Substitutions in a minibinder against a DUF2958 domain-containing protein

The starting design is a 63-residue minibinder that rests three helices and a long loop against a DUF2958 domain-containing protein from Campylobacterales. All structures here are computer models, and effects on binding are predicted by scoring them, not measured.

Target sequence: MSLLTKDQMEQIPALYTTENIKNPVVHLEIKCGNANWLITEIDKENELMFGFCEVVKGCGELGYVSLKEIEELNEIYFIGVKKINKKLNEAKKELGY

Starting design: MRDYAEVRAHARPEDYPASIGENALRALLRREGYSEAEIDAIVREARSTGRSLELLRRALALN

In silico complex, binder last:
């Protein structure tokens, strides 16, 4: 089941377009248990997202995550998806960084 | 903490874990003090099973 509409994906910046930004906007917040993903870019064709990835609590780092894999996870776990407009540093502080 | 722009400028998909489960396993092993070489060997064995969702379930259970 798709977690994002086509319109939602189009509103997220394309890959590499935030590479010169020190504190980019987070456009999507994804939560699963203690895991969190703060998304800043997406490759719409490959459904590959970039952002702050905290799969293990306290061990978050910048990286890539597949939307398809999040959708597979949602078949087993509750996934919270929220469109946001919050700077990355602020969002990370809320996670304890 | 690494600057976003610095990391983003050089981050390429092929240099990152292939799955959420691999990401979680690497994070747990780093927290436990394993070396990058040991982590690579452990992840390589886990990847050969082709069970990315199973890796994720294990990581979530350990977390």
């Amino acid at each position: 089941m798709s977690l994002l509409t086509k319109d939602q994906m189009e509103q997220i910046p394309a890959l590499y377009t935030t590479e010169n930004i020190k504190n980019p906007v987070v456009h999507l917040e994804i939560k699963c248990g203690n895991a969190n993903w703060l998304i800043t870019e997406i490759d719409k064709e490959n459904e590959l997202m970039f952002g702050f990835c905290e799969v293990v609590k306290g061990c978050g780092e910048l990286g890539y995550v597949s939307l398809k894999e999040i959708e597979e996870l949602n078949e087993i776990y509750f996934i919270g998806v929220k469109k946001i407009n919050k700077k990355l540093n602020e969002a990370k502080k809320e996670l304890g960084y | 903490m690494r600057d976003y722009a610095e990391v983003r400028a050089h981050a390429r998909p092929e240099d990152y874990p292939a799955s959420i489960g691999e990401n979680a396993l690497r994070a747990l092993l780093r927290r436990e003090g394993y070396s990058e070489a040991e982590i690579d060997a452990i992840v390589r064995e886990a990847r050969s099973t082709g069970r990315s969702l199973e890796l994720l379930r294990r990581a979530l259970a350990l977390n």

On the binder's first helix, Tyr4 hydrogen-bonds to target Thr18 and Thr40, and Arg8 forms a salt bridge with target Glu41. The following loop crosses target Tyr64. The second helix lies against target Val55 and Val56, and the fourth reaches target Leu73 and Tyr77. Each step modifies, and is compared with, the best design so far, called the working design.

The first step combines Ala18→Arg and Leu60→Ile and is predicted to improve binding. Loop residue 18, which only grazed target Glu69, now rests on target Leu48. In the fourth helix, Ile60 keeps leucine's contact with target Tyr77 and adds Cys32 and Leu73, suggesting a closer fit to this hydrophobic patch. Binder Ser19 also gains backbone hydrogen bonds to target Trp37 and Tyr64, while its neighbor Ile20 gives up several contacts. Neither substitution can be credited alone, and both are carried forward.

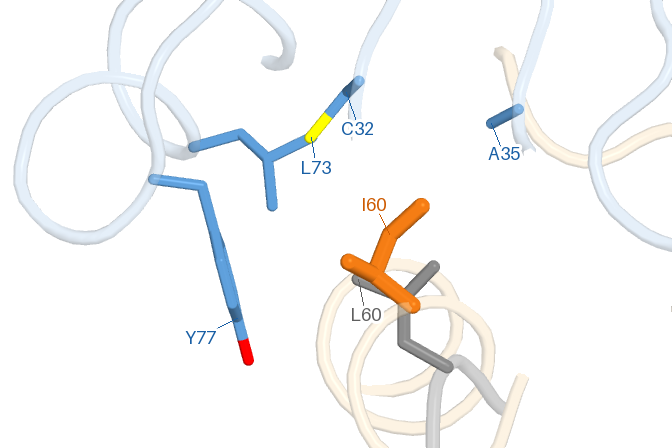
Leu60→Ile beside target Cys32, Ala35, Leu73 and Tyr77, with the old side chain gray, the new one orange and target residues blue. Throughout, dashed lines are the polar contacts of just the one model drawn; the text follows the consensus of the predictions, so the two can differ.

With Ala5→Arg and Leu62→Ala, predicted binding is reduced. In the first helix, Ala5 only brushed a target loop, whereas arginine lies against its Asn20, Ile21 and Lys22, bringing two positive charges close. Binder position 62, in the fourth helix, has no stable target contact in either form. Charge repulsion or a change within the binder could be responsible, and the pair is discarded.

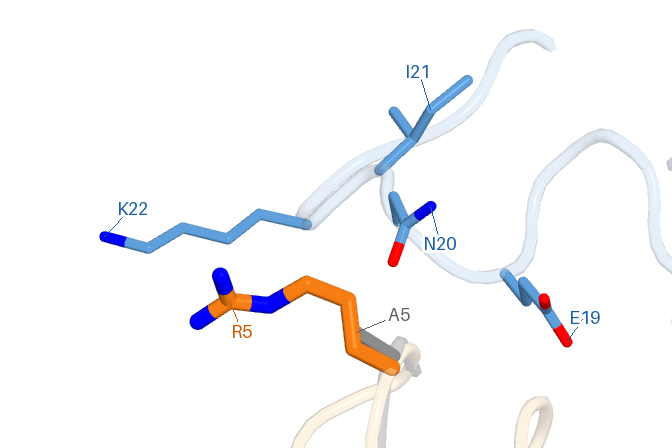
Ala5→Arg next to target Glu19, Asn20, Ile21 and Lys22.

Tyr16→Ser, made alone, is superior by the score and joins the working design. The binder's loop tyrosine lay against target Gly63 and Tyr64, while the serine has no consistent partner in this model. Binder Arg12 also loses contact with the target's own Tyr16. These losses do not explain the improvement.

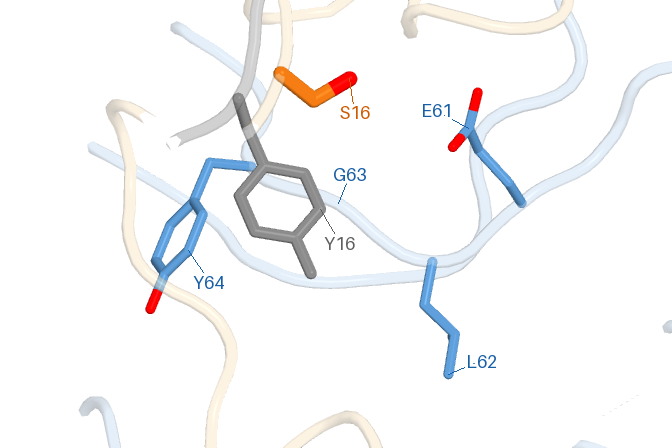
Binder Tyr16→Ser alongside the target segment from Glu61 to Tyr64.

Together, Arg8→Tyr and Ala24→Met are predicted to impair binding severely and are dropped. Arg8 had paired with target Glu41, hydrogen-bonded to Tyr64 and pressed against Tyr16, Glu19 and Phe50, while Ala24 in the second helix sat on target Val56. The variant cannot be placed reliably on the target, so its contacts are unknown. Tyrosine cannot supply the salt bridge and methionine may crowd a tight spot, either of which could account for the result.

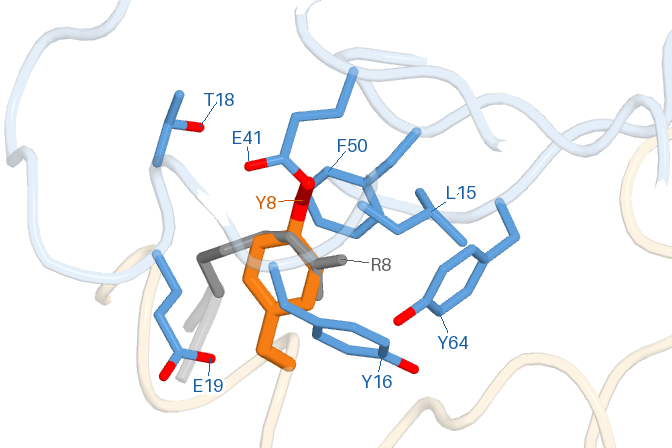
Arg8→Tyr among target residues including Glu19, Glu41, Phe50 and Tyr64.

The step pairing Tyr4→Phe with Leu53→Ser is far inferior by the score and is not kept. Besides bonding to the two threonines, Tyr4 nestled against target Pro24, Phe50, Leu62 and Leu88. Phenylalanine lacks the hydroxyl and, as the binder shifts, holds none of these contacts. In the fourth helix, Ser53 still touches target Glu69 and Glu72, but its hydrogen bonding moves from the former to the latter. Binder Ser19 loses its backbone bonds too, and the cost cannot be divided between the substitutions.

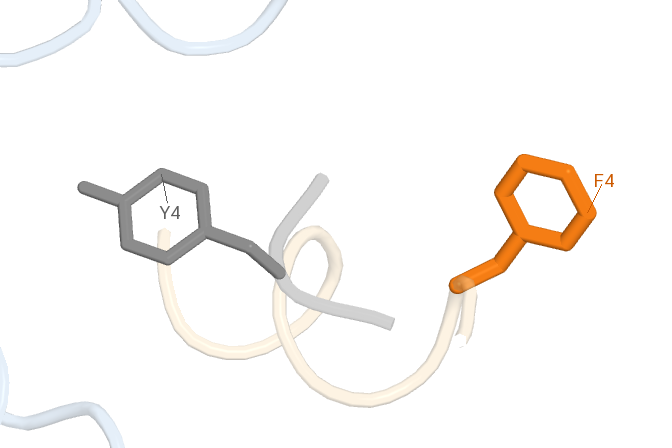
Tyr4→Phe, with the old binder laid onto the new pose and no target residue near enough to draw.

Pro17→Val with Asn63→Gln improves predicted binding, and both enter the working design. Val17 lightly touches target Tyr64 from a loop position where proline had no regular contact. At the binder's C-terminus, Gln63 retains the hydrogen bond to the backbone of target Val55 but loses one to target Asn34. Such small changes offer no clear explanation and single out neither substitution.

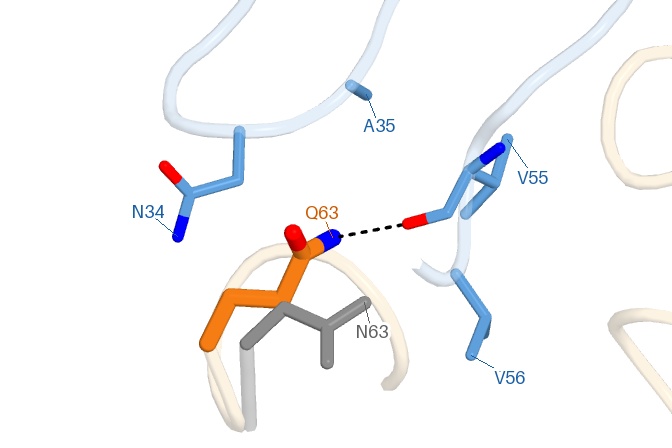
Asn63→Gln near target Asn34, Ala35, Val55 and Val56.

After Asp3→Glu and Ala5→Arg, predicted binding is essentially unchanged, so the working design stands. Either acid at position 3, just before the first helix, only skims target Lys22. Arg5 again lies along target Asn20, Ile21 and Lys22, close to the lysine's charge. Its tolerance here hints that binder Leu62→Ala caused the earlier loss, although the surrounding sequence differs.

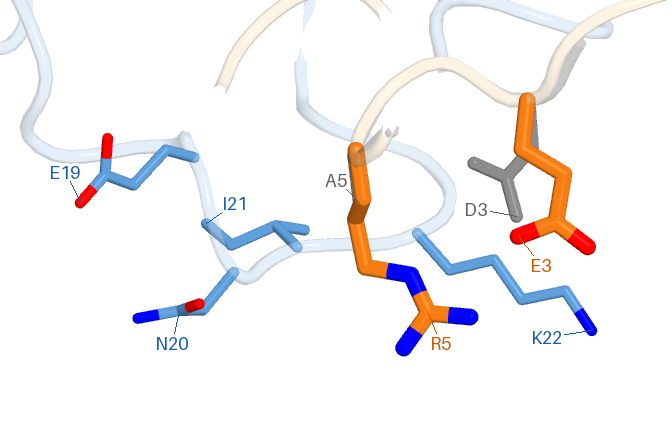
Ala5→Arg and Asp3→Glu by the target loop from Glu19 to Lys22.

Introducing Tyr4→Ile and Gly21→Asn sharply reduces predicted binding, and neither is retained. Ile4 touches target Glu19, Pro24 and Phe50 but has no hydroxyl for the threonines, and binder Ala11 loses its hold on target Phe50 and Tyr64. Loop residue 21, formerly just grazing target Glu61, now lies against it and bonds to the backbone of target Cys59. Removal of the tyrosine is the likelier cause, though this step does not isolate it.

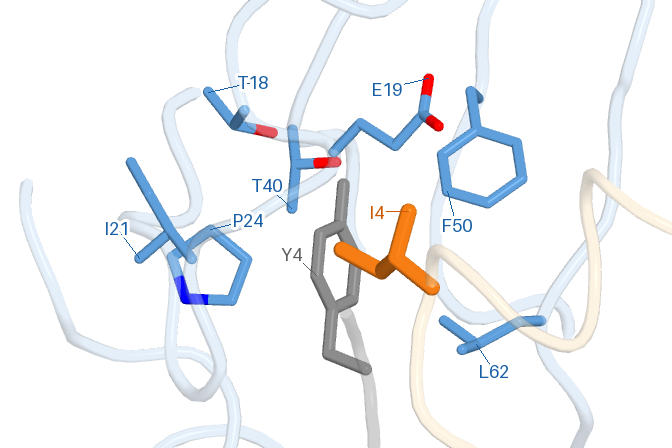
Tyr4→Ile with target residues including Thr18, Pro24, Thr40 and Phe50.

Asp3→Glu and Asp15→Thr leave the score about level and are not adopted. Position 3 again makes only glancing contact with target Lys22, and loop position 15 has no lasting contact before or after. Both appear peripheral to the interface.

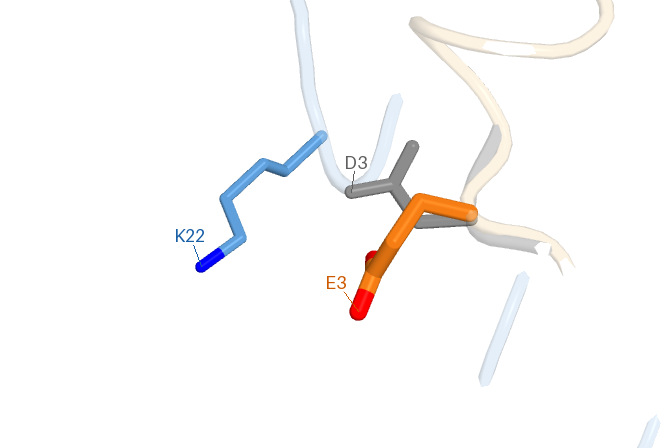
Asp3→Glu and target Lys22.

The loop substitutions Arg18→Pro and Ser19→Thr are predicted to leave binding about the same. Proline gives up arginine's contact with target Leu48. Threonine preserves serine's hydrogen bonds to target Trp37, Tyr64, Ser66 and Glu69, and trades packing against Val65 for Trp37, Glu69 and Ile70. Either small hydroxyl side chain seems able to support this network, and the working design keeps Arg18 and Ser19.

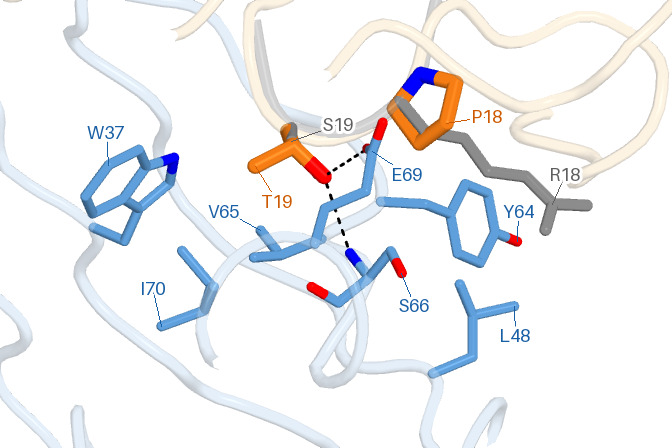
Ser19→Thr and Arg18→Pro with target residues including Trp37, Leu48, Tyr64, Ser66 and Glu69.

A variant carrying Ser19→Phe and Ala59→Asn is markedly inferior by the score and is set aside. Phe19 keeps the backbone bonds to target Trp37 and Tyr64 and reaches Val55 and Leu73, but forfeits the bonds to Ser66 and Glu69. In the fourth helix, Asn59 loses alanine's faint contact with target Val55. Added hydrophobic contact may be a poor exchange for the hydroxyl at position 19, although Asn59 could contribute.

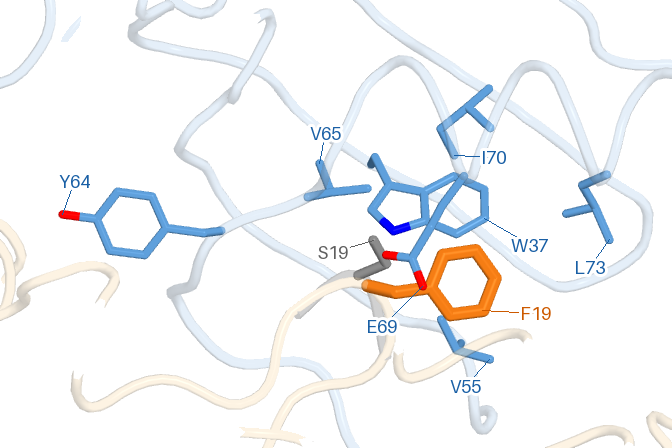
Ser19→Phe amid target residues including Trp37, Val55, Glu69 and Leu73.

On its own, Tyr4→Leu is predicted to impair binding greatly and is rejected. Of the tyrosine's partners, leucine keeps only target Leu62. The binder shifts, and its Arg8 loses packing against target Glu41 and the hydrogen bond to target Tyr64. This step isolates position 4 and, with the phenylalanine and isoleucine variants, suggests that the site needs a ring to fill it and a hydroxyl to reach the threonines.

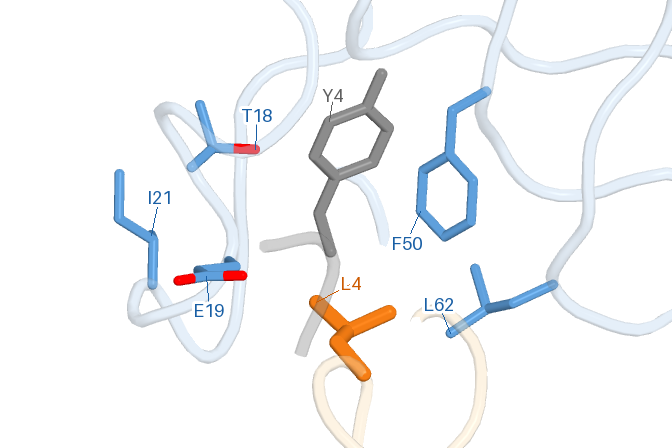
Tyr4→Leu near target Thr18, Glu19, Ile21, Phe50 and Leu62, with the old binder laid onto the new pose.

Combining Ala5→Glu with the reversal Ser16→Tyr makes no appreciable difference to predicted binding, and neither is taken up. Glu5 turns a faint contact with target Lys22 into packing and a hydrogen bond to its backbone. Binder Ser16, which by now touches target Tyr64, regains target Gly63 as a tyrosine. Since serine was favored earlier, opposing effects may cancel, but Glu5 is not tested alone.

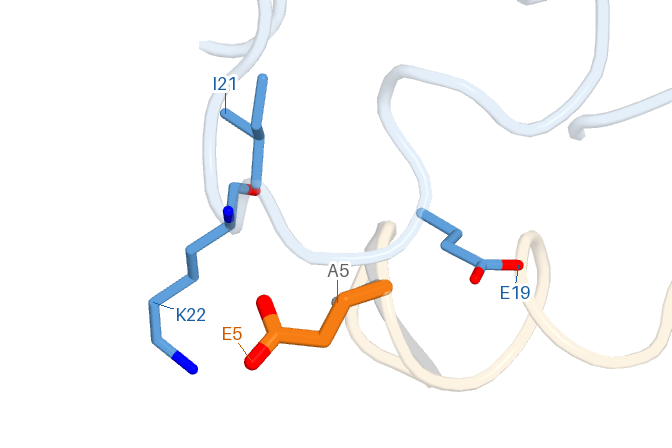
Ala5→Glu beside target Glu19, Ile21 and Lys22.

When Arg18→Lys accompanies Leu53→Ser, predicted binding is strongly reduced, and the working design stays. Lys18 keeps the charge but loses the contact with target Leu48. Ser53 again exchanges a backbone bond to target Glu69 for bonds to Glu72, and binder Ser19 again loses its backbone bonds to target Trp37 and Tyr64. The recurrence suggests that Leu53 helps seat the loop, though Ser53 never appears without a second substitution.

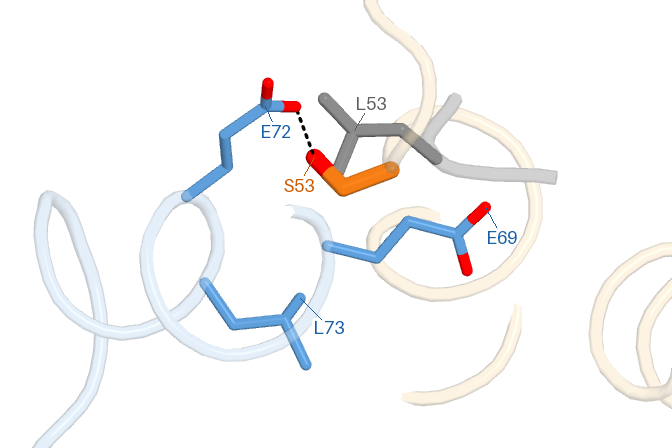
Leu53→Ser facing target Glu69, Glu72 and Leu73.

Met1→Val is inferior by the score, so methionine remains. At the binder's N-terminus it lay against target Lys92, whereas valine finds no stable partner, probably because it is too short. A new contact between binder Arg57 and target Leu73 does not make up the difference.

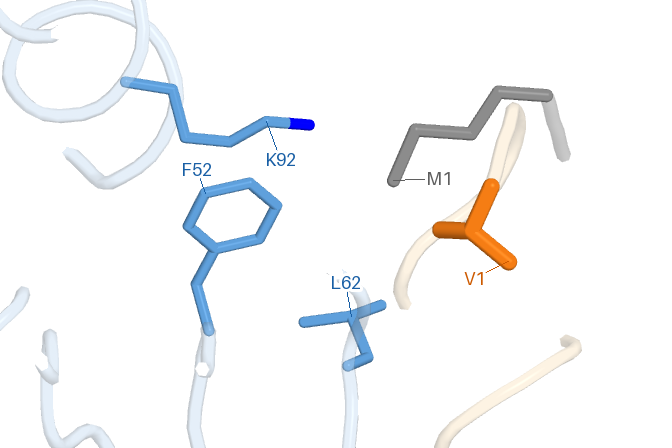
Met1→Val with target Phe52, Leu62 and Lys92.

In the second helix, Asn23→Ile brings a large reduction in predicted binding and is discarded. Asn23 lay against target Glu61 and bonded to it through the binder backbone, whereas isoleucine contacts target Val55. The binder's loop rearranges, with Arg18 leaving target Leu48 and Ser19 losing its backbone bonds. A branched, nonpolar residue appears unable to preserve the arrangement around target Glu61.

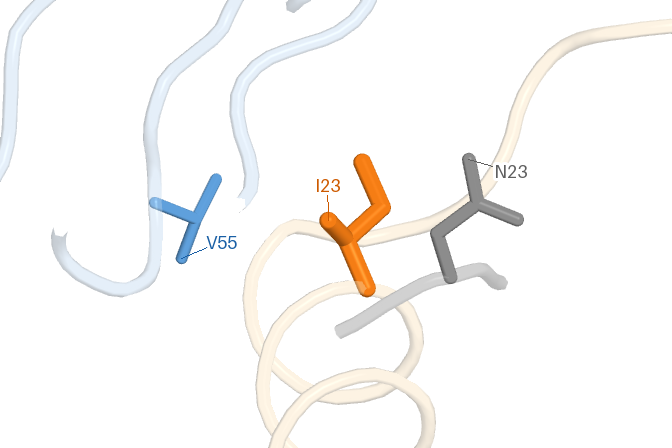
Asn23→Ile and target Val55, with the old binder laid onto the new pose.

At the same position, Asn23→Asp is far inferior by the score and is not kept. Aspartate has nearly the shape of asparagine, yet it holds no contact with the target. Repulsion from target Glu61 is a plausible cause. Taken with the isoleucine result, this points to a need for a polar but uncharged side chain.

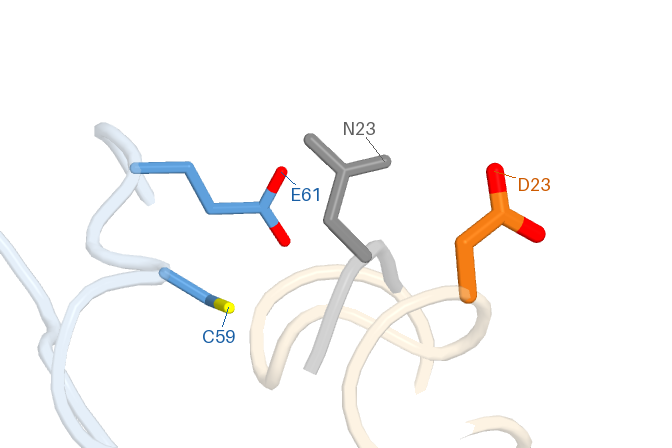
Asn23→Asp near target Cys59 and Glu61.

Ser19→Glu together with Leu56→Tyr is predicted to impair binding heavily, and both are dropped. Glu19 loses all of serine's hydrogen bonds and merely brushes target Glu61. In the fourth helix, Leu56 had fitted against target Trp37, Val55 and Leu73, while tyrosine makes only marginal contacts. An acid may be unwelcome beside target Glu69, and the ring may be too bulky for leucine's place, but the effects are not separated.

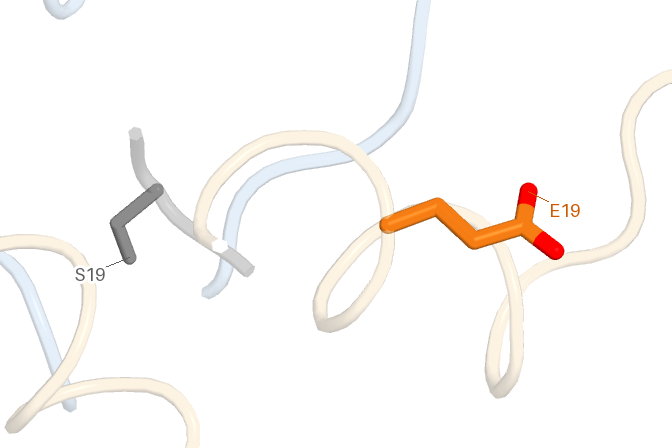
Ser19→Glu, with the old binder laid onto the new pose and no target residue within drawing range.

With Arg2→Pro, predicted binding is effectively unchanged, and arginine stays. Neither residue makes a persistent target contact from the N-terminal loop, which is consistent with the position tolerating so different a side chain.

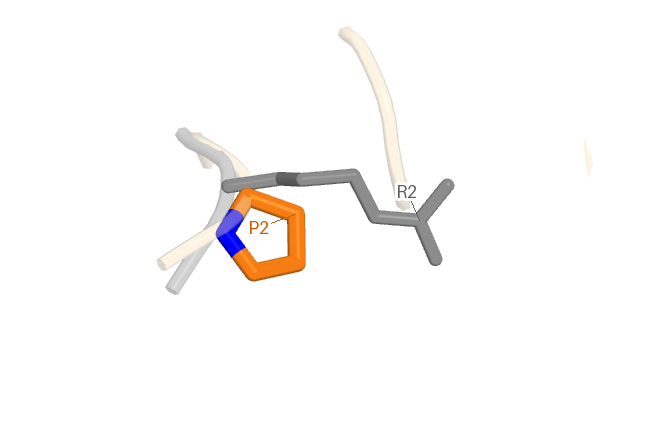
Arg2→Pro, with no target residue close enough to show.

The best design overall carries Tyr16→Ser, Pro17→Val, Ala18→Arg, Leu60→Ile and Asn63→Gln. It is far superior to the starting design by the score, and its interface is modelled with confidence.

Final design: MRDYAEVRAHARPEDSVRSIGENALRALLRREGYSEAEIDAIVREARSTGRSLELLRRAIALQ

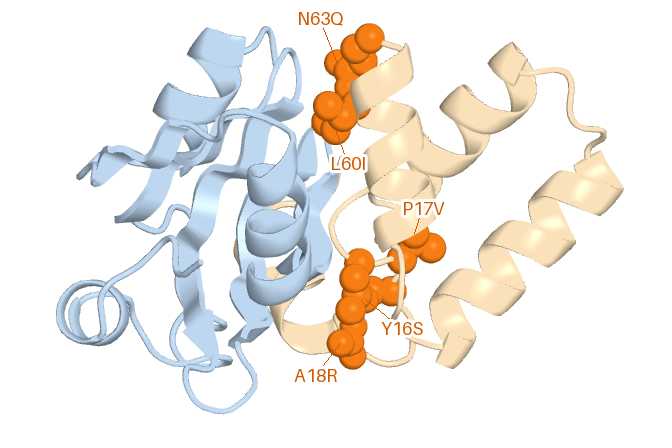
The whole final complex, with the target pale blue, the binder pale orange and side chains that differ from the start as orange spheres.

Against this target, the predictions favor a first helix anchored by tyrosine at binder position 4, with its ring against target Pro24 and Phe50 and hydrogen bonds to Thr18 and Thr40. They also favor the reach of methionine at position 1 and a neutral, polar asparagine at position 23 beside target Glu61. Evidence from paired substitutions supports arginine at 8 for target Glu41, serine or threonine at 19 for target Ser66 and Glu69, and aliphatic Leu53, Leu56 and Ile60 along the fourth helix. Binder Ser16 is favored for reasons the contacts leave open, while Val17, Arg18, Ile60 and Gln63 are supported only as members of pairs. Binder positions 2, 3 and 15 appear tolerant.

The predictions weigh against replacing Tyr4 with a purely hydrophobic residue, placing an acid or isoleucine at 23 and, less certainly, putting bulky or acidic residues at 19 or serine at 53. Several of the poorest variants gain new contacts while breaking the backbone bonds from binder Ser19 to target Trp37 and Tyr64, so the favored designs add contact while keeping that loop in place.